The target was an LAO/AO transport system kinase, or possibly one domain of it. Its binding site combined an arginine-rich patch of loop and helix with a neighbouring surface of short helices and a β-strand.

Target sequence: MNEVETPTASRAGTPVANGAGTSAPPLRRSRDVPLLVERARQGDPRAVARLITLVESGDEVLPQVAAALAPHTGRAQVVGLTGSPGVGKSTTTNELVRALRARGHRVGVLAVDPSSPFTGGAILGDRVRMQDHATDPGVYIRSMSSRGHLGGLSAATPAAVRVLEGAGCDVVLVETVGVGQAEVEVASLADTTLVLLAPGMGDAIQAVKAGILEIADIFVVNKADRDGADATVRDIQGMIALGERGPGQWRPQVVRAVAVRSEGIDDIAAAIDKHRRWLDEHGELRRRREARAAAEIEAIALGVLRGRIGSLRDGTALSSLAARVAEGASDPYAAADELLAGLDG

Starting minibinder, 92 residues: MSLIRRLLNNLDLNFAGLTPEEERAAAAEVRAAFKAIVDKNEAAGQYEYTEEFEDDLWDAAEEIAEKHNIHIVIQNADGGGHMMWAFRAKEN

Folding the sequences together gives this model.
Amino acid sequence: MNEVETPTASRAGTPVANGAGTSAPPLRRSRDVPLLVERARQGDPRAVARLITLVESGDEVLPQVAAALAPHTGRAQVVGLTGSPGVGKSTTTNELVRALRARGHRVGVLAVDPSSPFTGGAILGDRVRMQDHATDPGVYIRSMSSRGHLGGLSAATPAAVRVLEGAGCDVVLVETVGVGQAEVEVASLADTTLVLLAPGMGDAIQAVKAGILEIADIFVVNKADRDGADATVRDIQGMIALGERGPGQWRPQVVRAVAVRSEGIDDIAAAIDKHRRWLDEHGELRRRREARAAAEIEAIALGVLRGRIGSLRDGTALSSLAARVAEGASDPYAAADELLAGLDG
Amino acid sequence: MSLIRRLLNNLDLNFAGLTPEEERAAAAEVRAAFKAIVDKNEAAGQYEYTEEFEDDLWDAAEEIAEKHNIHIVIQNADGGGHMMWAFRAKEN
């Protein structure tokens, strides 16, 4: 007994879509960004790996990746981890992944080393500790290089965060081994910034002078079983207390930890969750993300303009204008106006 | 030493849910397949981590994973010449 209407003969030549329920296009050699993003959202590790590779290479497809991921933006809390060498940052990261997983979060980890193209940011000890999570399907781990460029985080890092966010991560941890500007750049990317310190590190005062204390949402005093830990905590708390804050502003939290013994790690995870709730309740998450988006838009636009001006240097227009200025036949402001008018062509 | 040879030499394989004997068997097949891919690329004068090289590794890893009733959990390769692949036994 047929209950289903037979298709008409006039439609018999119309191509039928792929077979029922199992036909997904292969990912081999795919540069089909919408397909890659959809597969990554379904948890396909090959699609995630491919997107990260495309982003890291600085490929022409970056705008397409950004466009395809845009509807999925905002899902994850981005947590930056910064601190001087020797504070136990990678060990703390590894233990924090465990704690966040226990809280039901899917976790992405980006380990970025902007200053070491030859080692690629991979340290044998750190790789071994990250191996504890390598087989956990709720954890994505990626080491990134800056492709040999200085200046810390490149445009590729925000895109990689978006890939992990689109793949379903609830928290994305961004760890760098750089110092100075890389630490500030991590804070500019993150919703929540962790600053790691240890007792006997002579650089706590230097971190204040570098402005890192002004960007910290959570201070972690690691190696808190060592002499001097209480004094370090008091110094940080004292500096926090001297800061002026209006009603409703976030007060930085101070957490003690001994990461090598998995002590205090749950307190770090709890502080991260507390900060996320505070950001939501006070509208600060939206404000921070809008400010970062504005800065990113400006940086991209300036990069495009810088490239277009570089093309004019390859021609004769800039040298002609410079000659006229040097001769006194024009001035630098008039010459700049003329140069900019040429970009509109 | 080429980047792809360094990646092979610094290949970390991770398994969950297998016996040590099962891990050794799967790991041996992955290492042999990846070595063959690197050898082929170097013989052709290709020394860089390309999309085609990545796809060759993924195709081989997926075939071996199916054979051993495991699935790939994560893959990571970096410009410093380190590569990690992780597998997990499929649920029975």

All structures and binding effects described here were inferred by computation, and none was measured. Initially, binder helix 3 set acidic side chains against target R28, R29, R31, R46 and R50, while three binder strands faced the target from R127 to S143. Each design was made from, and compared with, the best so far, called the reference.

## Design 1: D12V, N14A, Q75M, G80D

Together, D12V, N14A, Q75M and G80D improved predicted binding. On binder strand 1, position 12 gave up a salt bridge with target R127, and position 14 moved its packing from target A134 to Q131. Binder M75 and D80 only grazed the target. The binder shifted, and its D78 gained a hydrogen bond to target S143. No single change could be credited, and all four were carried forward.

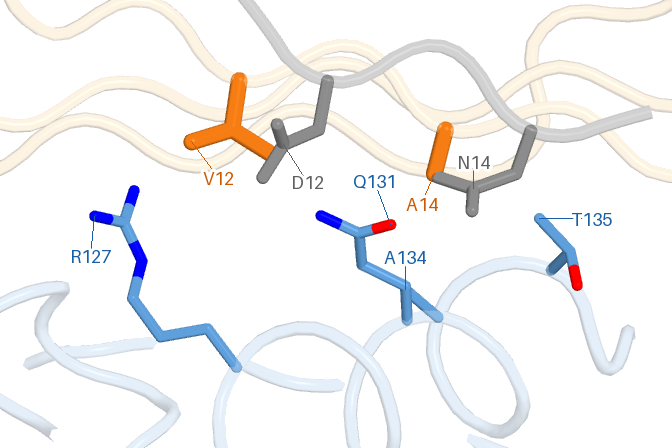
N14A and D12V beside target R127, Q131, A134 and T135, with old side chains gray, new ones orange and target residues blue. Throughout, dashed lines are the polar contacts of just the one model drawn; the discussion ignores those that don't recur across predictions.

## Design 2: D56Y, A86Y

With D56Y and A86Y, the design was expected to be a much weaker binder. Position 56 on binder helix 3 lost its salt bridge with target R28, while Y86 on strand 3 lay against target A134 and T135, as alanine had. Lost charge or added bulk may have caused the accompanying shift in pose. Neither change was kept.

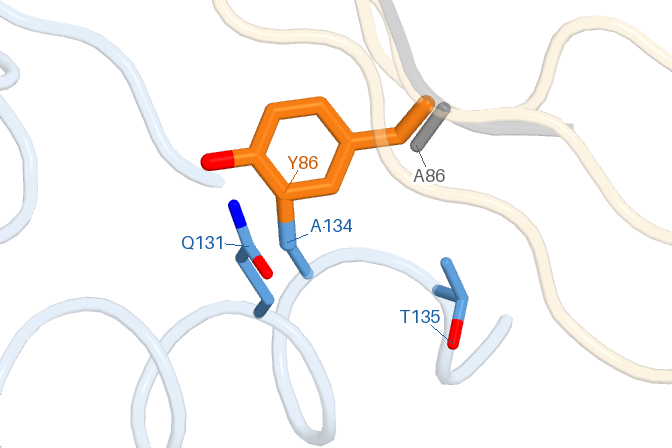
A86Y with target Q131, A134 and T135.

## Design 3: F15E

F15E sharply reduced predicted binding and was dropped. Both side chains at this strand 1 position only brushed target T135, so direct contacts did not explain the result. The pose moved, perhaps because the phenylalanine had supported the binder's own fold.

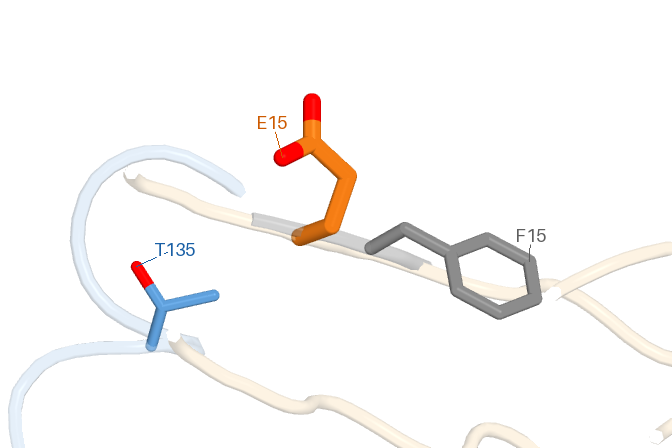
F15E near target T135.

## Design 4: D59Y, A77Q

D59Y and A77Q gave a far poorer predicted binder and were discarded. Binder D59 had formed salt bridges with target R28 and R46, whereas A77 on strand 2 had scarcely reached target R142. Removing the acid was a plausible cause, but the new complex could not be modelled reliably.

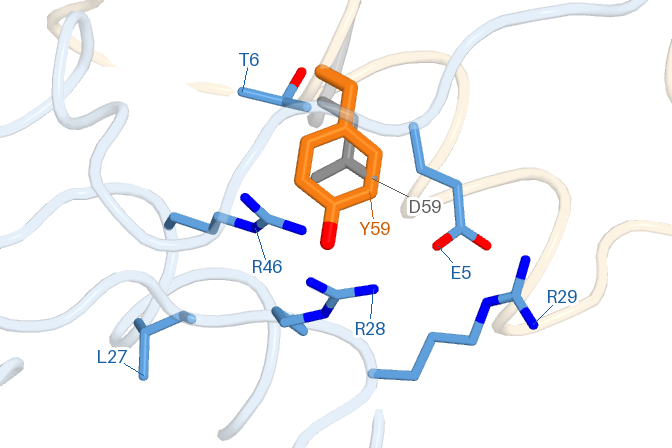
D59Y with target residues including R28, R29 and R46.

## Design 5: A14F

A14F was expected to help, and it entered the reference. On binder strand 1, alanine had packed only against target Q131; phenylalanine reached I123, R127, M130, Q131 and A134 as the pose adjusted. The ring probably buried more nonpolar surface than alanine could, including the hydrocarbon portions of the target's polar side chains.

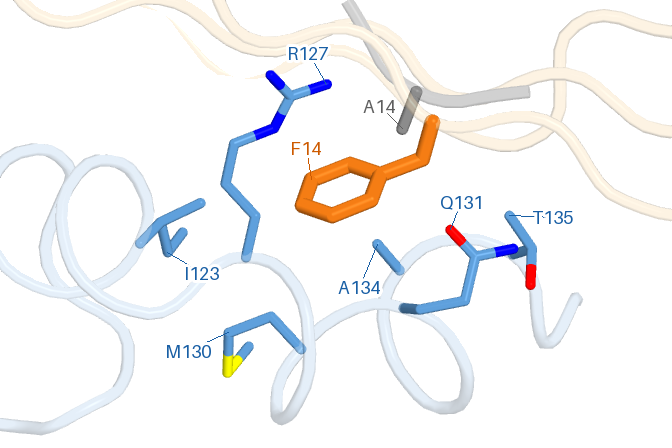
A14F among target I123, R127, M130, Q131, A134 and T135.

## Design 6: I74Q, D80E

The design carrying I74Q and D80E was expected to be a stronger binder and became the reference. On binder strand 2, isoleucine had rested against target Y140 and I141. Glutamine instead hydrogen-bonded to the backbone of target A134, V139 and I141, a role suited to an amide that both donates and accepts. Binder loop residue 80 went from no steady contact to a marginal one with target S146. I74Q therefore seemed the likelier contributor, although it was not tested alone.

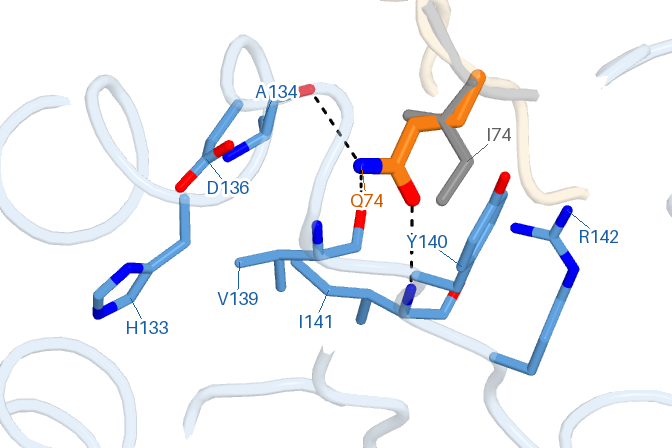
I74Q with target residues including A134, V139, Y140 and I141.

## Design 7: I72V, V73H, Q74V, H82L

Predicted binding was greatly reduced by I72V, V73H, Q74V and H82L, and none was retained. No dependable pose emerged. A valine side chain could not supply the hydrogen bonds of binder Q74, but the changes also replaced binder residues resting on target T135 (V73) and on G120 and G121 (H82), so the cause remained uncertain.

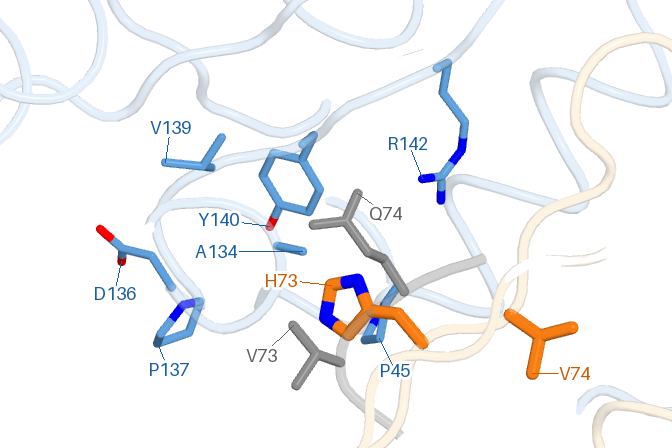
V73H and Q74V with target residues including A134, P137, V139 and Y140.

## Design 8: M75Q

The reversion M75Q left predicted binding essentially unchanged. Methionine on binder strand 2 had packed against target A49 and made a backbone hydrogen bond to target R142, whereas glutamine only skimmed A49. Those contacts appeared dispensable, although the reference kept M75.

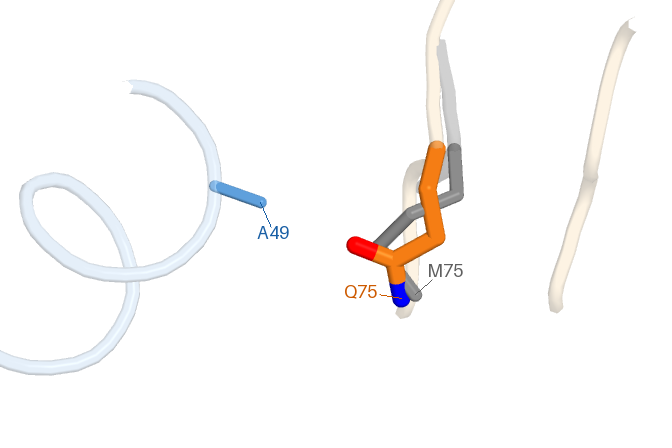
M75Q beside target A49.

## Design 9: E52S, D55S, E62R, D78E

Combining E52S, D55S, E62R and D78E was expected to hurt severely, so the reference stood. Three acids on binder helix 3 had paired with target arginines: E52 with R29, D55 with R46 and R50, and E62 with R46. Binder D78 had lain against target S143. The variant could not be placed with confidence, probably because removing two negative charges and reversing another weakened attraction to the basic patch.

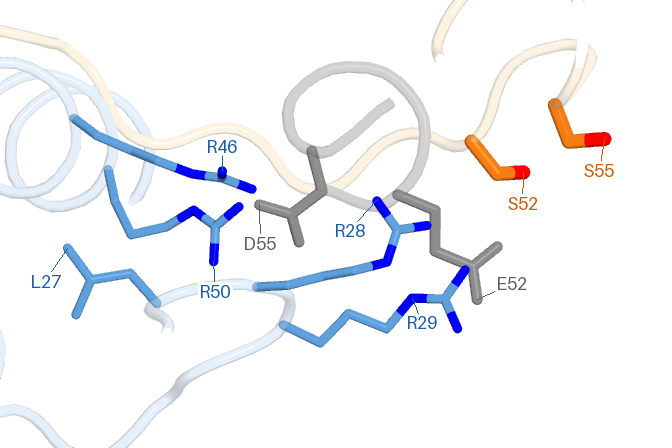
D55S and E52S, laid onto the reference pose, with target L27, R28, R29, R46 and R50.

## Design 10: A16E, E62T

A16E with E62T produced a comparable predicted binder and was not adopted. E16 on binder strand 1 stayed against target T135 and added a hydrogen bond to Q131, but approached the like-charged target D132. Binder position 62 lost its salt bridge with target R46. The gains and losses may have cancelled, or each may have been small.

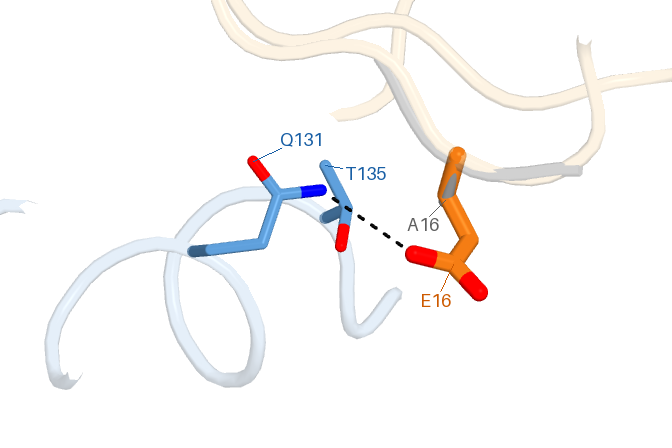
A16E with target Q131 and T135.

## Design 11: V73K

V73K was expected neither to help nor to hurt, and valine stayed. Lysine on binder strand 2 extended the packing from target T135 to D136 and P137 and hydrogen-bonded to the V139 backbone. The cost of desolvating and ordering a long, charged side chain may have offset these additions.

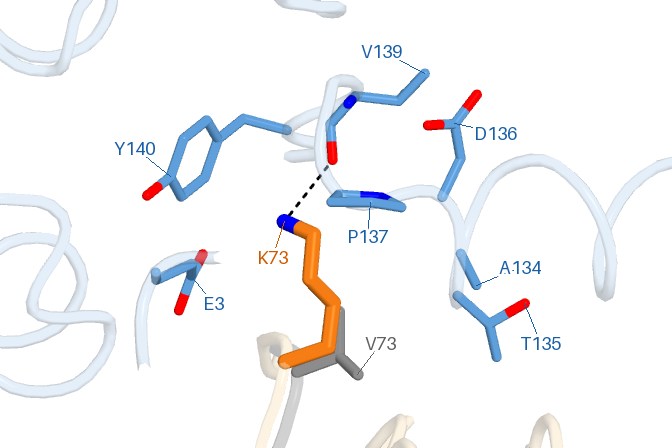
V73K with target residues including T135, D136, P137 and V139.

## Design 12: E54I

Predicted binding was about the same after E54I, which was not kept. The glutamate on binder helix 3 had formed a salt bridge with target R50 and a hydrogen bond to T53; isoleucine made no lasting contact. This acid may have been redundant because binder D55 also paired with target R50.

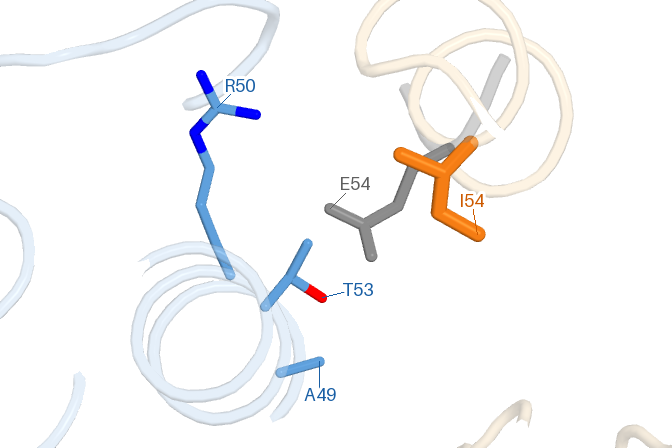
E54I near target A49, R50 and T53.

## Design 13: E52L, D59E, Q74H, R88L

E52L, D59E, Q74H and R88L yielded a much poorer predicted binder and were rejected. Binder position 52 lost its salt bridge with target R29, and position 59 kept target R28 but lost R46. Binder H74 hydrogen-bonded to the target backbone at D136 and V139, but no longer at A134 or I141, and L88 lacked arginine's bond to the target T135 backbone. Any of these polar losses could have contributed.

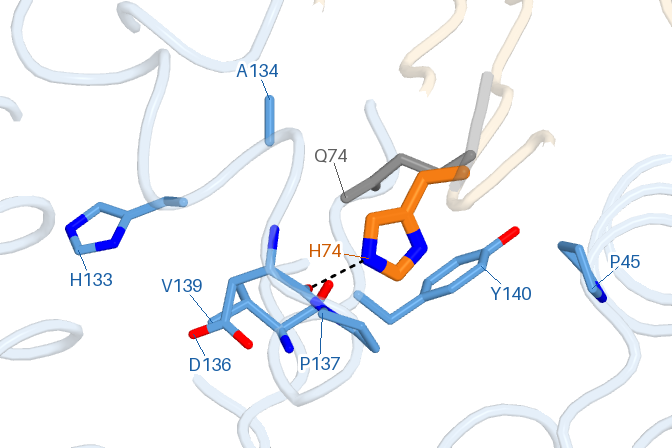
Q74H with target residues including A134, D136, P137, V139 and Y140.

## Design 14: N76F, D78S, E80G, H82E

N76F, D78S, E80G and H82E made little difference to predicted binding and were not carried forward. F76 on binder strand 2 added packing against target L124 and I141, while binder S78 and G80 made only glancing contacts. E82 on strand 3 hydrogen-bonded to target S143 but sat near the acidic target D113. Binder V12 and F14 also lost some packing, possibly balancing the gains.

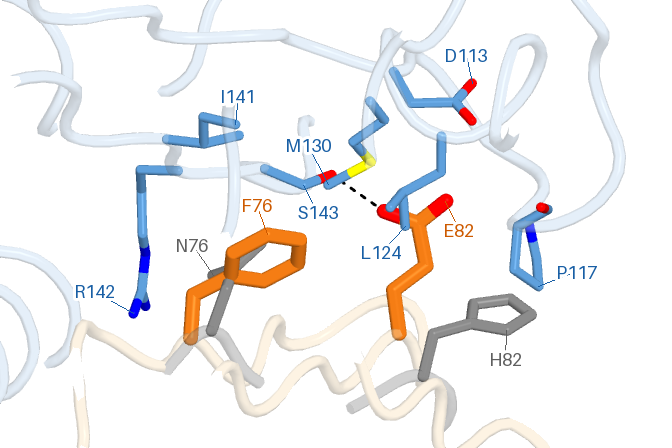
N76F and H82E with target residues including D113, L124, I141 and S143.

## Design 15: V12T, Q74N, N76F, H82T

With V12T, Q74N, N76F and H82T, predicted binding was effectively unchanged, and the reference was retained. Binder N74 preserved the hydrogen bonds to the backbone of target A134, V139 and I141, suggesting that a shorter amide could serve. Binder F76 added packing against target I141, while T12 and T82 barely reached the target.

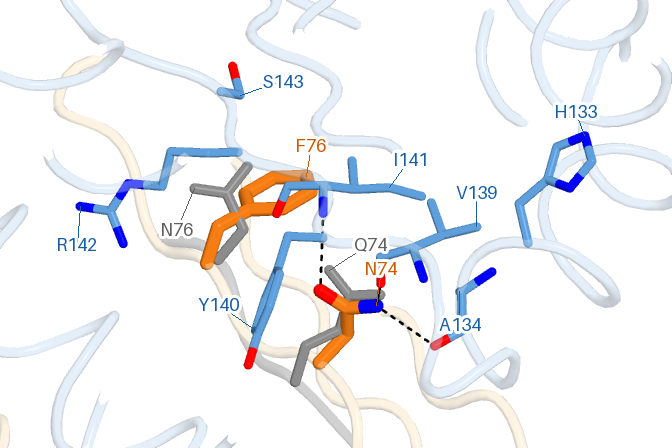
Q74N and N76F with target residues including A134, V139, I141, R142 and S143.

## Final design and target preferences

Design 6 was the best overall and was expected to be a much stronger binder than the start, from which it differed by D12V, N14F, I74Q, Q75M and G80E.

Final sequence: MSLIRRLLNNLVLFFAGLTPEEERAAAAEVRAAFKAIVDKNEAAGQYEYTEEFEDDLWDAAEEIAEKHNIHIVQMNADGEGHMMWAFRAKEN

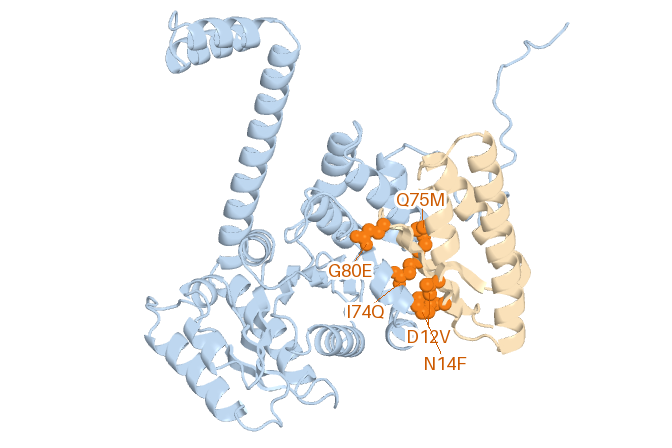
The final complex, with the target pale blue, the binder pale orange and side chains that differ from the start as orange spheres.

The predictions favored an acidic face on binder helix 3, with E52, D55, D56 and D59 meeting the target's arginines and W58 lying against target P45, R46 and A49. On the binder's strands, they favored phenylalanine at position 14, the only gain traced to a single change, and probably an amide at position 74 to engage the target backbone. Binder positions 54, 73 and 75 tolerated the single changes tried, and extra contacts at 73 or 76 brought no evident predicted benefit.

The predictions argued against placing an acid at binder position 15, despite its minimal contact with the target. They also disfavored designs that removed the acid at 52, 55, 56 or 59 or the amide at 74, although each of those losses came with other changes.